Scientist: The target is caspase recruitment domain-containing protein 19, from Euteleosteomorpha: MTDLDDYHEQLQKDAHFLCSDQRMDTELVDRLVLQLNRIYPQILSDKEAHRFRNQSVPTKVRLAELLKHLNEKGEESCHEFYRGLHIHAEDIYYSLPSRVRQRGENT

The starting binder is an antibody Fv, numbered sequentially along each chain: VH: QVKLVQSGAEVKKPGASVKVSCKASGYTFTRNYMAWVRQAPGQGLEWIGEIRIKDGKKNYAQKFQGRATMTADTSTSTVYMELSSLRSEDTAVYYCARLTYPDRVMDVWGQGTTVTVSS VL: DIQMTQSPSSLSASVGDRVTITCQASQDILLYLNWYQQKPGKAPKLLIYYAKKLQSGVPSRFSGSGSGTDYTFTISSLQPEDIATYYCQQDFGLPRTFGGGTKVEIK

In silico complex, binder last:
Amino acid sequence: MTDLDDYHEQLQKDAHFLCSDQRMDTELVDRLVLQLNRIYPQILSDKEAHRFRNQSVPTKVRLAELLKHLNEKGEESCHEFYRGLHIHAEDIYYSLPSRVRQRGENT
Amino acid sequence: QVKLVQSGAEVKKPGASVKVSCKASGYTFTRNYMAWVRQAPGQGLEWIGEIRIKDGKKNYAQKFQGRATMTADTSTSTVYMELSSLRSEDTAVYYCARLTYPDRVMDVWGQGTTVTVSS
Amino acid sequence: DIQMTQSPSSLSASVGDRVTITCQASQDILLYLNWYQQKPGKAPKLLIYYAKKLQSGVPSRFSGSGSGTDYTFTISSLQPEDIATYYCQQDFGLPRTFGGGTKVEIK
């Protein structure tokens, strides 16, 4: 019943789904990286944002590296990723393993 | 039903401190942040800061850094905001507001606590 | 800090009129824009979040639109109970900042 509340734990649960979902395309991933770079306080430095927007790296690889990086940065970074996903990709957001399990608890 | 109930009105002298409480009910208290927002008479809304209930992490607007202190008591589902070194310009209604999980939108507000600072 | 410039500061309109309030951010806030209604002596009430999503229980005559730095709040047909002050607020960055408010009155 009680939610664990850890966004980094939720991201660990959701990482495989996110990296496998075709809707996590280059445009969405680039938008999420831009948001994390421009939000206050900044989650991704300019150097990090450049790294994750490097078009010579396949999008699935960039996404996997991004999710690992956010998890290592801590709870707030993972939280901001979910805020971004919710606003820019609501259909993916409500499909996540972490959201499907929690939906009944929060409604 | 989600509800935030704040402590009653306060009258203080310049230089004193005030501690306002905000008791939450109807939701999982530790899952959310709580924000504090104030409104001086006839003026707009001003964010003071917010506290992550789970672990007590705090963010304050720079204007209030060093004067405002937020704490949470999970055993009573209550958040406190203390403002020290009061001045007449601190006269305002002080609101607590729940930040939604996970979106951090201020969706439920307390009724407000009027703090009057006068000599 | 992200400044929010809201206009007009006040307006008068007749019942049934379309009312439009604008809010401009000092930088791109990527749809992280909320609208609140505040009636005299009451706490603010959330109407719209993420620029255009209607909060549960809010009448459909209220709507939001915009992107980037420019956002608009609309009441499609003003009702007597809509007399209030309306605030925009960004939650893209900290500190969270509000527009100056728009007082709406009935002629």
């Amino acid at each position: 019943m009680t939610d664990l509340d850890d966004y980094h734990e939720q991201l660990q649960k959701d990482a495989h789904f996110l990296c496998s979902d075709q809707r996590m395309d280059t445009e969405l991933v680039d938008r999420l990286v831009l948001q994390l770079n421009r939000i206050y306080p900044q989650i991704l430095s300019d150097k990090e944002a450049h790294r994750f927007r490097n078009q010579s790296v396949p999008t699935k690889v960039r996404l996997a590296e991004l999710l690992k990086h956010l998890n290592e940065k801590g709870e707030e970074s993972c939280h901001e990723f979910y805020r971004g996903l919710h606003i820019h990709a609501e259909d993916i957001y409500y499909s996540l393993p972490s959201r499907v399990r929690q939906r009944g608890e929060n409604t | 039903q989600v509800k935030l109930v704040q402590s009653g009105a306060e009258v203080k002298k310049p230089g004193a401190s005030v501690k306002v409480s905000c008791k939450a009910s109807g939701y999982t208290f530790t899952r959310n942040y709580m924000a504090w927002v104030r409104q001086a008479p006839g003026q707009g809304l001003e964010w003071i800061g917010e506290i992550r209930i789970k672990d007590g992490k705090k963010n304050y607007a720079q204007k209030f850094q060093g004067r405002a202190t937020m704490t949470a008591d999970t055993s009573t589902s209550t958040v406190y905001m203390e403002l020290s070194s009061l001045r007449s310009e601190d006269t305002a209604v002080y609101y607590c507001a729940r930040l939604t999980y996970p979106d951090r939108v201020m969706d439920v507000w307390g009724q407000g606590t009027t703090v009057t600072v006068s000599s | 800090d992200i400044q929010m410039t809201q206009s007009p500061s006040s307006l008068s309109a007749s019942v049934g009129d379309r009312v439009t309030i604008t809010c401009q951010a000092s930088q791109d806030i990527l749809l992280y824009l909320n609208w609140y209604q505040q009636k005299p002596g009451k706490a603010p009430k959330l109407l719209i979040y993420y620029a255009k999503k209607l909060q549960s229980g809010v009448p459909s005559r209220f709507s939001g639109s915009g992107s980037g730095t420019d956002y608009t709040f609309t009441i499609s047909s003003l009702q007597p109970e809509d007399i209030a002050t309306y605030y925009c607020q960004q939650d893209f960055g900290l500190p969270r900042t509000f527009g100056g408010g728009t007082k709406v009155e009935i002629k």

How does it sit?

Colleague: Heavy-chain CDR3 lies against the target helix bearing Glu76, His79, Glu80 and Arg83. The light chain covers target Gln35 to Pro41, along with His86, Ile87 and Glu90. All structures and effects here are computed, not measured, with outcomes drawn from comparing predicted interfaces.

Scientist: What about heavy-chain proline 102 to glutamate with light-chain phenylalanine 92 to leucine?

Colleague: The proline packs against target Tyr7 and Tyr93, its backbone bonding to His79; the phenylalanine touches target Arg38 and Ile39. The modelled interface improves, making this the reference. Glu102 keeps the backbone bond and adds a hydrogen bond to target Tyr93 and a salt bridge to Arg99, while Leu92 touches Ile39. Either replacement could be responsible.

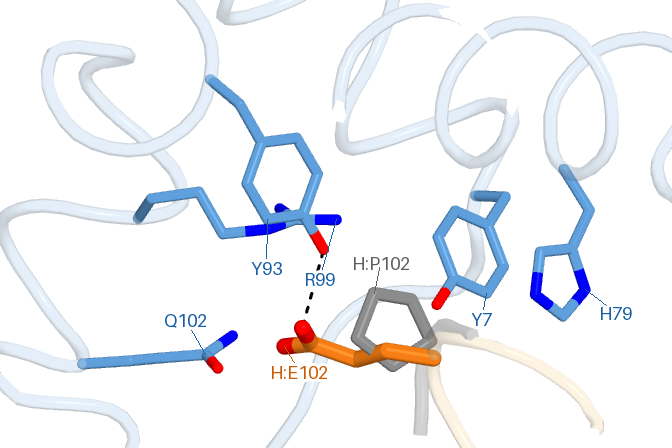
Heavy-chain proline 102 to glutamate near target His79, Tyr93 and Arg99, with the old side chain gray, the new orange and target residues blue. Dashes in these pictures mark polar contacts in a single prediction; the description keeps to bonds found in a majority of the models.

Scientist: And heavy-chain lysine 57 to tyrosine with light-chain leucine 94 to serine?

Colleague: The lysine has no lasting contact; the leucine shares a backbone hydrogen bond with target Tyr40. This variant ranks higher and becomes the reference. Tyr57 hydrogen-bonds to Tyr40 and Ser94 packs against it, so engaging that ring from both chains may help. Heavy-chain Glu102 meanwhile loses both side-chain bonds.

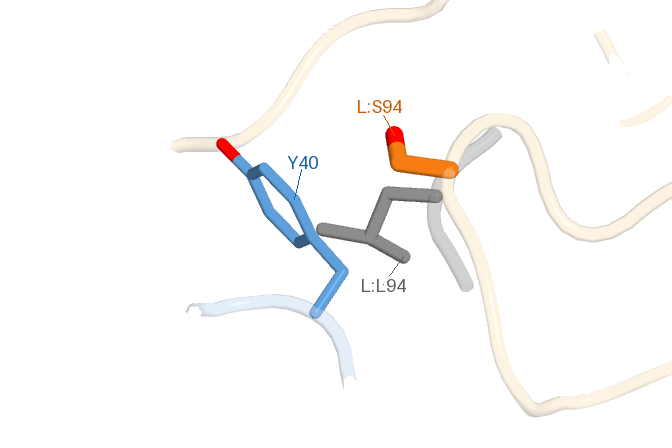
Light-chain leucine 94 to serine beside target Tyr40, with the old binder superimposed on the new pose.

Scientist: Light-chain tyrosine 32 to asparagine, alone?

Colleague: The tyrosine hydrogen-bonds to target Gln35 and Glu80 and packs against Gln35, Ile39 and Ile87. The modelled interface improves greatly, and this is the new reference. Asn32 retains just the Gln35 bond, while light-chain Lys53 gains one to target Tyr94. Perhaps the ring crowds this spot, and a small amide lets the surfaces settle together.

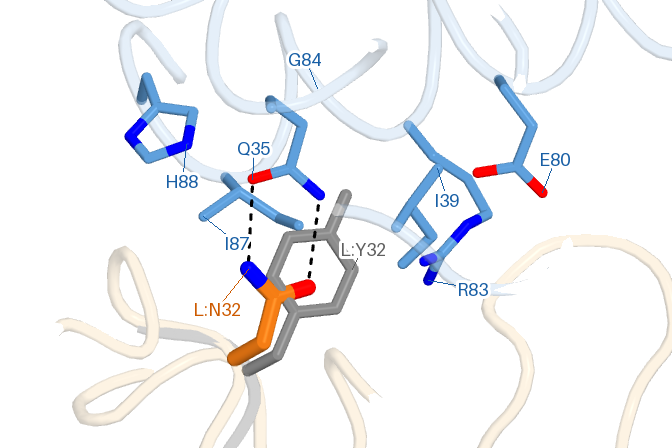
Light-chain tyrosine 32 to asparagine among target Gln35, Ile39, Glu80 and Ile87.

Scientist: How does heavy-chain aspartate 103 to glutamine fare?

Colleague: The aspartate's backbone bonds to target Arg83. The ranking is essentially unchanged, so the reference stays. Gln103 only grazes Arg83, suggesting the acid is dispensable.

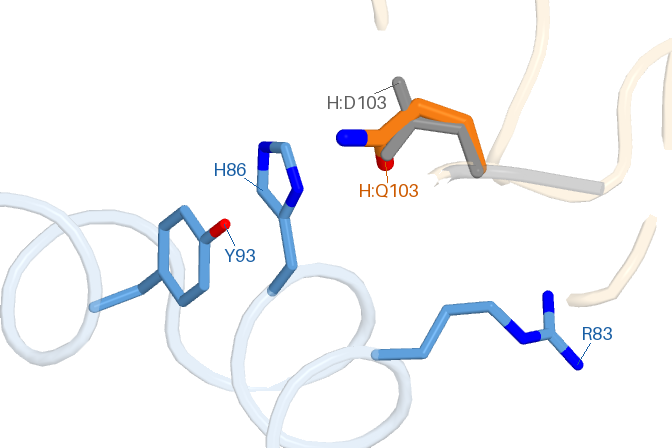
Heavy-chain aspartate 103 to glutamine near target Arg83 and His86.

Scientist: Heavy-chain arginine 104 to tyrosine?

Colleague: The arginine forms salt bridges with target Glu76 and Glu80 but lies against the like-charged Arg83. The variant ranks about level and is not kept. Tyr104 packs against target His79 and Arg83 and hydrogen-bonds to Glu80, plausibly offsetting the lost bridges while removing repulsion.

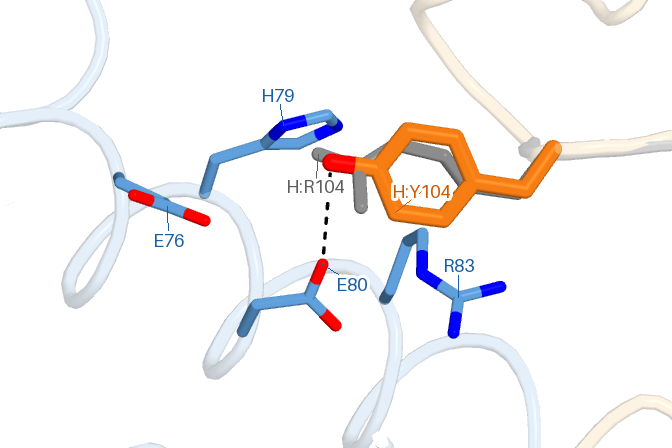
Heavy-chain arginine 104 to tyrosine among target Glu76, His79, Glu80 and Arg83.

Scientist: Take heavy-chain tyrosine 57 to glutamine with glutamate 102 to arginine.

Colleague: The tyrosine bonds to target Tyr40, the glutamate's backbone to His79. The modelled interface holds steady, as does the reference. Gln57 loses contact; Arg102 keeps the backbone bond despite nearing target Arg99. Neither original side chain seems essential.

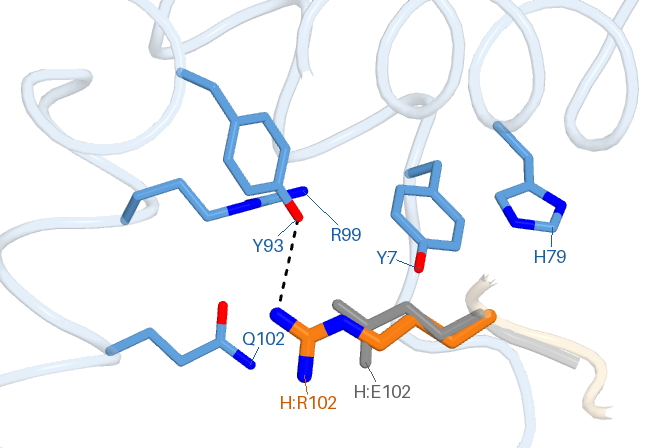
Heavy-chain glutamate 102 to arginine near target His79 and Arg99.

Scientist: What of heavy-chain threonine 28 to isoleucine with tyrosine 101 to arginine?

Colleague: The threonine makes no regular contact; the tyrosine packs against target Tyr7 and His79, its backbone bonding to His79. They rank much the same, and neither is retained. Ile28 stays clear and Arg101 keeps only the backbone bond. A salt bridge from heavy-chain Arg52 to target Glu76 may compensate.

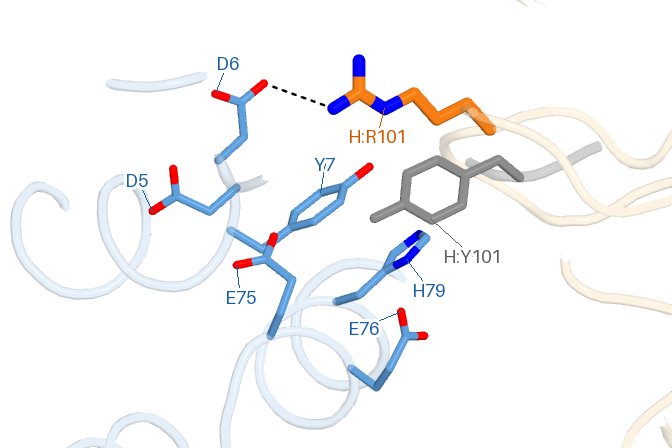
Heavy-chain tyrosine 101 to arginine near target Tyr7 and His79.

Scientist: Heavy-chain lysine 54 to proline with asparagine 59 to glutamine?

Colleague: Only the asparagine consistently touches the target, at Tyr40. There is no appreciable change, so the reference stands. Pro54 is out of contact and Gln59 packs as the shorter amide does, which probably explains it.

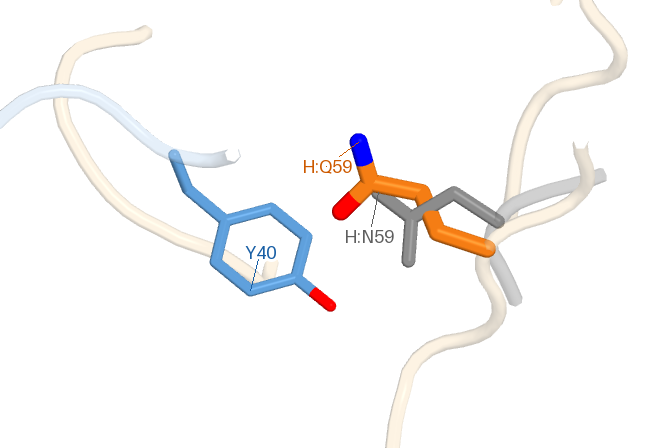
Heavy-chain asparagine 59 to glutamine beside target Tyr40.

Scientist: Suppose we pair heavy-chain tyrosine 101 to isoleucine with light-chain leucine 30 to phenylalanine.

Colleague: The tyrosine rests on target Tyr7 and His79. The leucine packs against target Leu34 and Arg38, its backbone bonding to His88. The modelled interface deteriorates, and both are dropped. Ile101 loses the packing but keeps its backbone bond to His79; Phe30 preserves the leucine's contacts. Lost packing or added bulk could be responsible, though arginine at 101 sheds the same packing without evident cost.

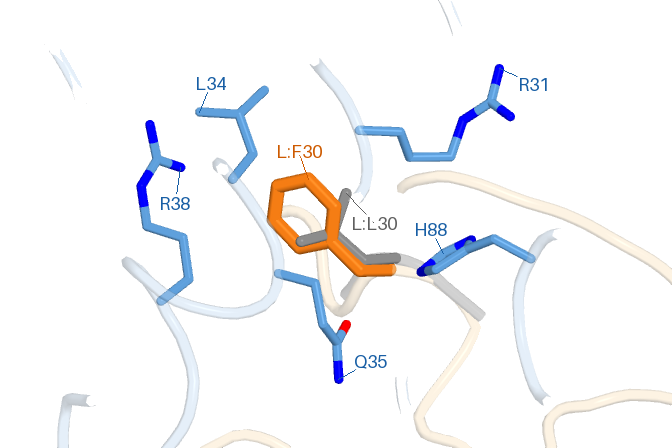
Light-chain leucine 30 to phenylalanine near target Leu34, Arg38 and His88.

Scientist: Heavy-chain arginine 31 to histidine with light-chain arginine 96 to leucine?

Colleague: Arg31 touches target Leu4 and forms a salt bridge with Asp5; Arg96 just brushes target Tyr40. The ranking hardly moves, nor does the reference change. Neither new residue holds a contact, so these interactions look peripheral.

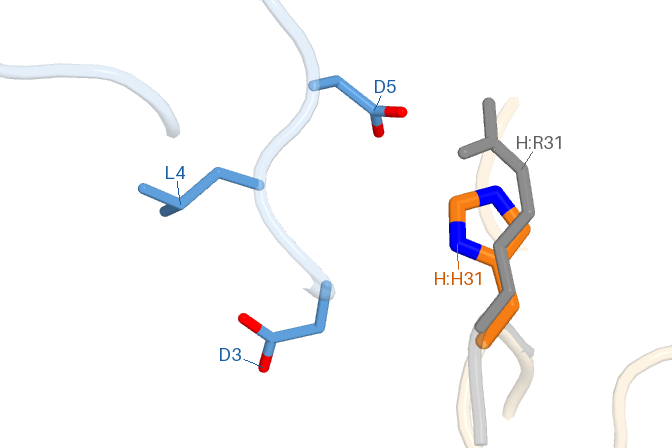
Heavy-chain arginine 31 to histidine near target Leu4 and Asp5.

Scientist: And heavy-chain threonine 28 to tyrosine?

Colleague: The threonine sits off the interface. This ranks alongside the reference without displacing it. Tyr28 finds no stable partner either, so the position apparently matters little.

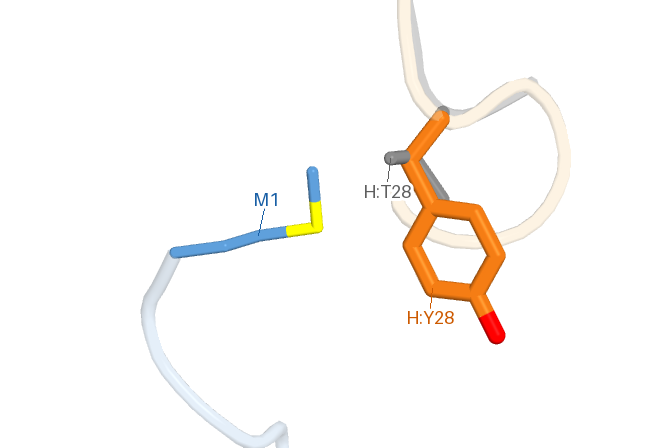
Heavy-chain threonine 28 to tyrosine, shown with target Met1.

Scientist: Heavy-chain tyrosine 33 to threonine with glutamate 102 to proline?

Colleague: The tyrosine has no persistent contact in the reference; the glutamate's backbone bonds to target His79. The modelled interface is comparable, and neither carries forward. Thr33 stays clear and Pro102 preserves the bond, suggesting that the backbone is what counts at 102.

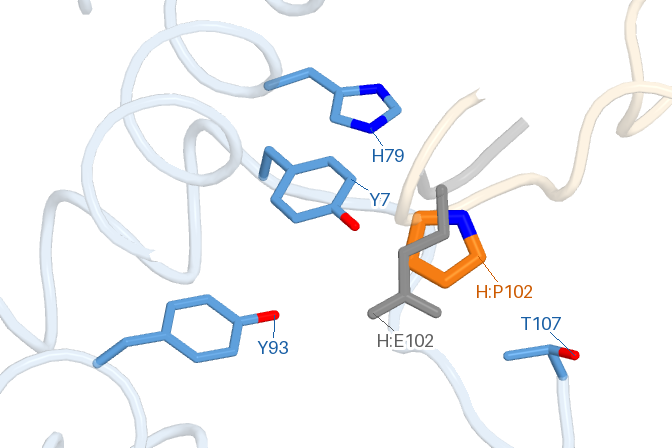
Heavy-chain glutamate 102 to proline near target Tyr7, His79 and Tyr93.

Scientist: What happens with light-chain leucine 30 to phenylalanine plus leucine 31 to tyrosine?

Colleague: Leu30 touches target Leu34 and Arg38 and bonds to His88; Leu31 packs against target Ile87 and His88. The variant ranks far lower and is discarded. Both rings keep the packing, but the backbone bond to His88 disappears. Two aromatics may overcrowd this patch. Phe30 appears in both lower-ranking variants so far, though never alone.

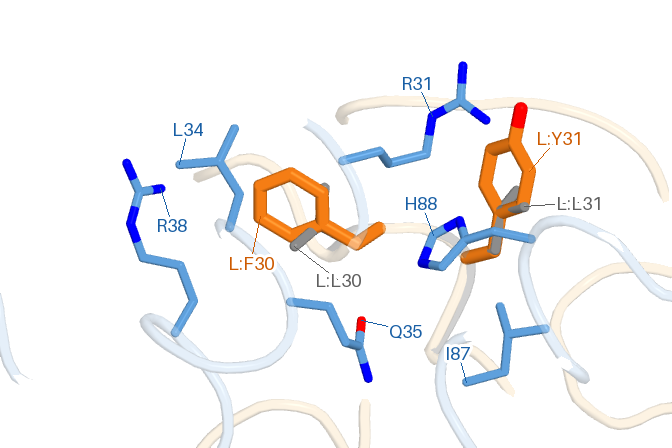
Light-chain leucine 30 to phenylalanine and leucine 31 to tyrosine near target Leu34, Arg38, Ile87 and His88.

Scientist: Heavy-chain asparagine 59 to valine with aspartate 103 to glycine?

Colleague: The asparagine rests on target Tyr40, and the aspartate's backbone bonds to Arg83. The result is about even, leaving the reference in place. Val59 and Gly103 preserve both contacts, which evidently need no particular side chain.

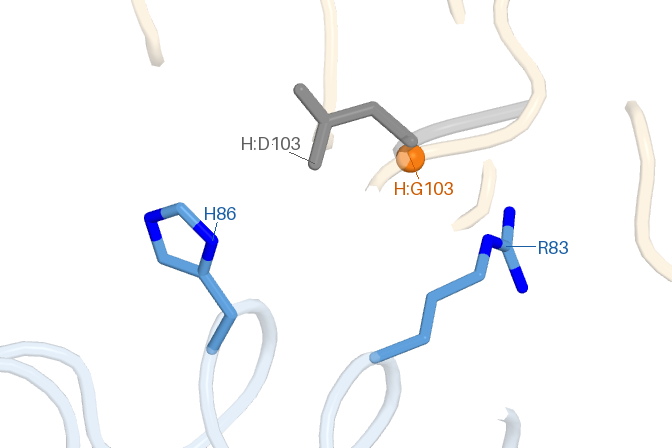
Heavy-chain aspartate 103 to glycine near target Arg83 and His86.

Scientist: Heavy-chain arginine 104 to valine with light-chain arginine 96 to tyrosine?

Colleague: Arg104 bridges target Glu76 and Glu80 and lies against Arg83; Arg96 skims target Tyr40. The modelled interface deteriorates sharply, so both are rejected. The binder shifts, with Val104 meeting target Arg51 and Tyr96 making no lasting contact. Valine may lack the reach and polarity that arginine and tyrosine share at 104, but the ring at 96 could also contribute.

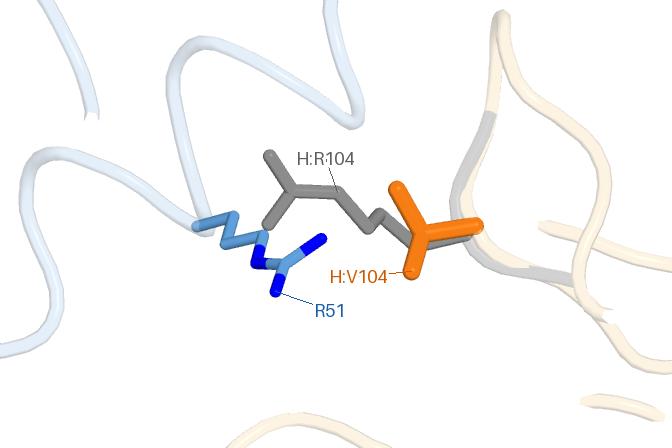
Heavy-chain arginine 104 to valine with target Arg51, the old binder superimposed on the new pose.

Scientist: And heavy-chain arginine 31 to tryptophan with light-chain leucine 92 to isoleucine?

Colleague: The arginine contacts target Leu4 and Asp5. The leucine packs against target Arg38 and Ile39 and shares a backbone bond with Tyr40. The ranking is similar, and the reference remains. Trp31 keeps only Leu4, while Ile92 reproduces the leucine's contacts, as might be expected of an isomer.

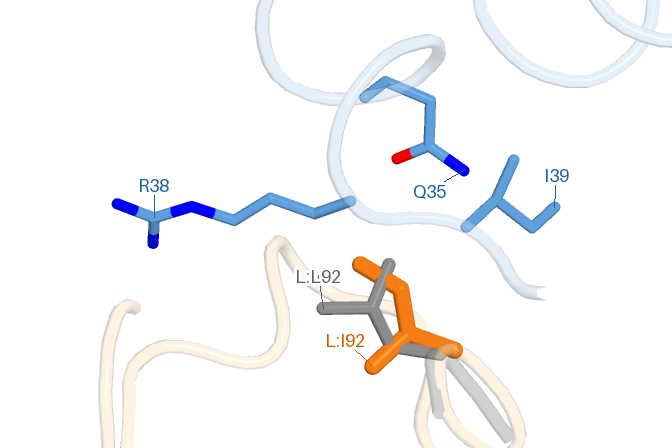
Light-chain leucine 92 to isoleucine near target Arg38 and Ile39.

Scientist: Which design comes out best?

Colleague: The one carrying heavy-chain Tyr57 and Glu102 with light-chain Asn32, Leu92 and Ser94. It ranks far higher than the start, with a confidently predicted interface: VH: QVKLVQSGAEVKKPGASVKVSCKASGYTFTRNYMAWVRQAPGQGLEWIGEIRIKDGYKNYAQKFQGRATMTADTSTSTVYMELSSLRSEDTAVYYCARLTYEDRVMDVWGQGTTVTVSS VL: DIQMTQSPSSLSASVGDRVTITCQASQDILLNLNWYQQKPGKAPKLLIYYAKKLQSGVPSRFSGSGSGTDYTFTISSLQPEDIATYYCQQDLGSPRTFGGGTKVEIK

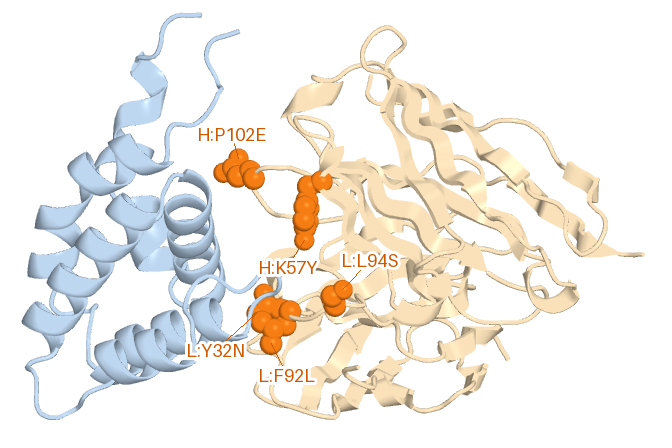
The final complex, with the target pale blue, the binder pale orange and side chains differing from the start as orange spheres.

Scientist: So what does this target want?

Colleague: The predictions favor a compact light-chain face. The clearest lesson is a small amide rather than tyrosine at 32, facing target Gln35. Leucines suit 30 and 31, against target Leu34, Arg38, Ile87 and His88. Leucine or isoleucine fits at 92 beside target Ile39, with serine at 94 against Tyr40.

On the heavy chain, positions 101 to 103 offer backbone bonds to target His79 and Arg83, and their side chains can vary. Position 104 seems to need length and a polar tip for target Glu80, as in arginine or tyrosine. The combinations to avoid are those with aromatics at light-chain 30 and 31, and heavy-chain Val104 with light-chain Tyr96.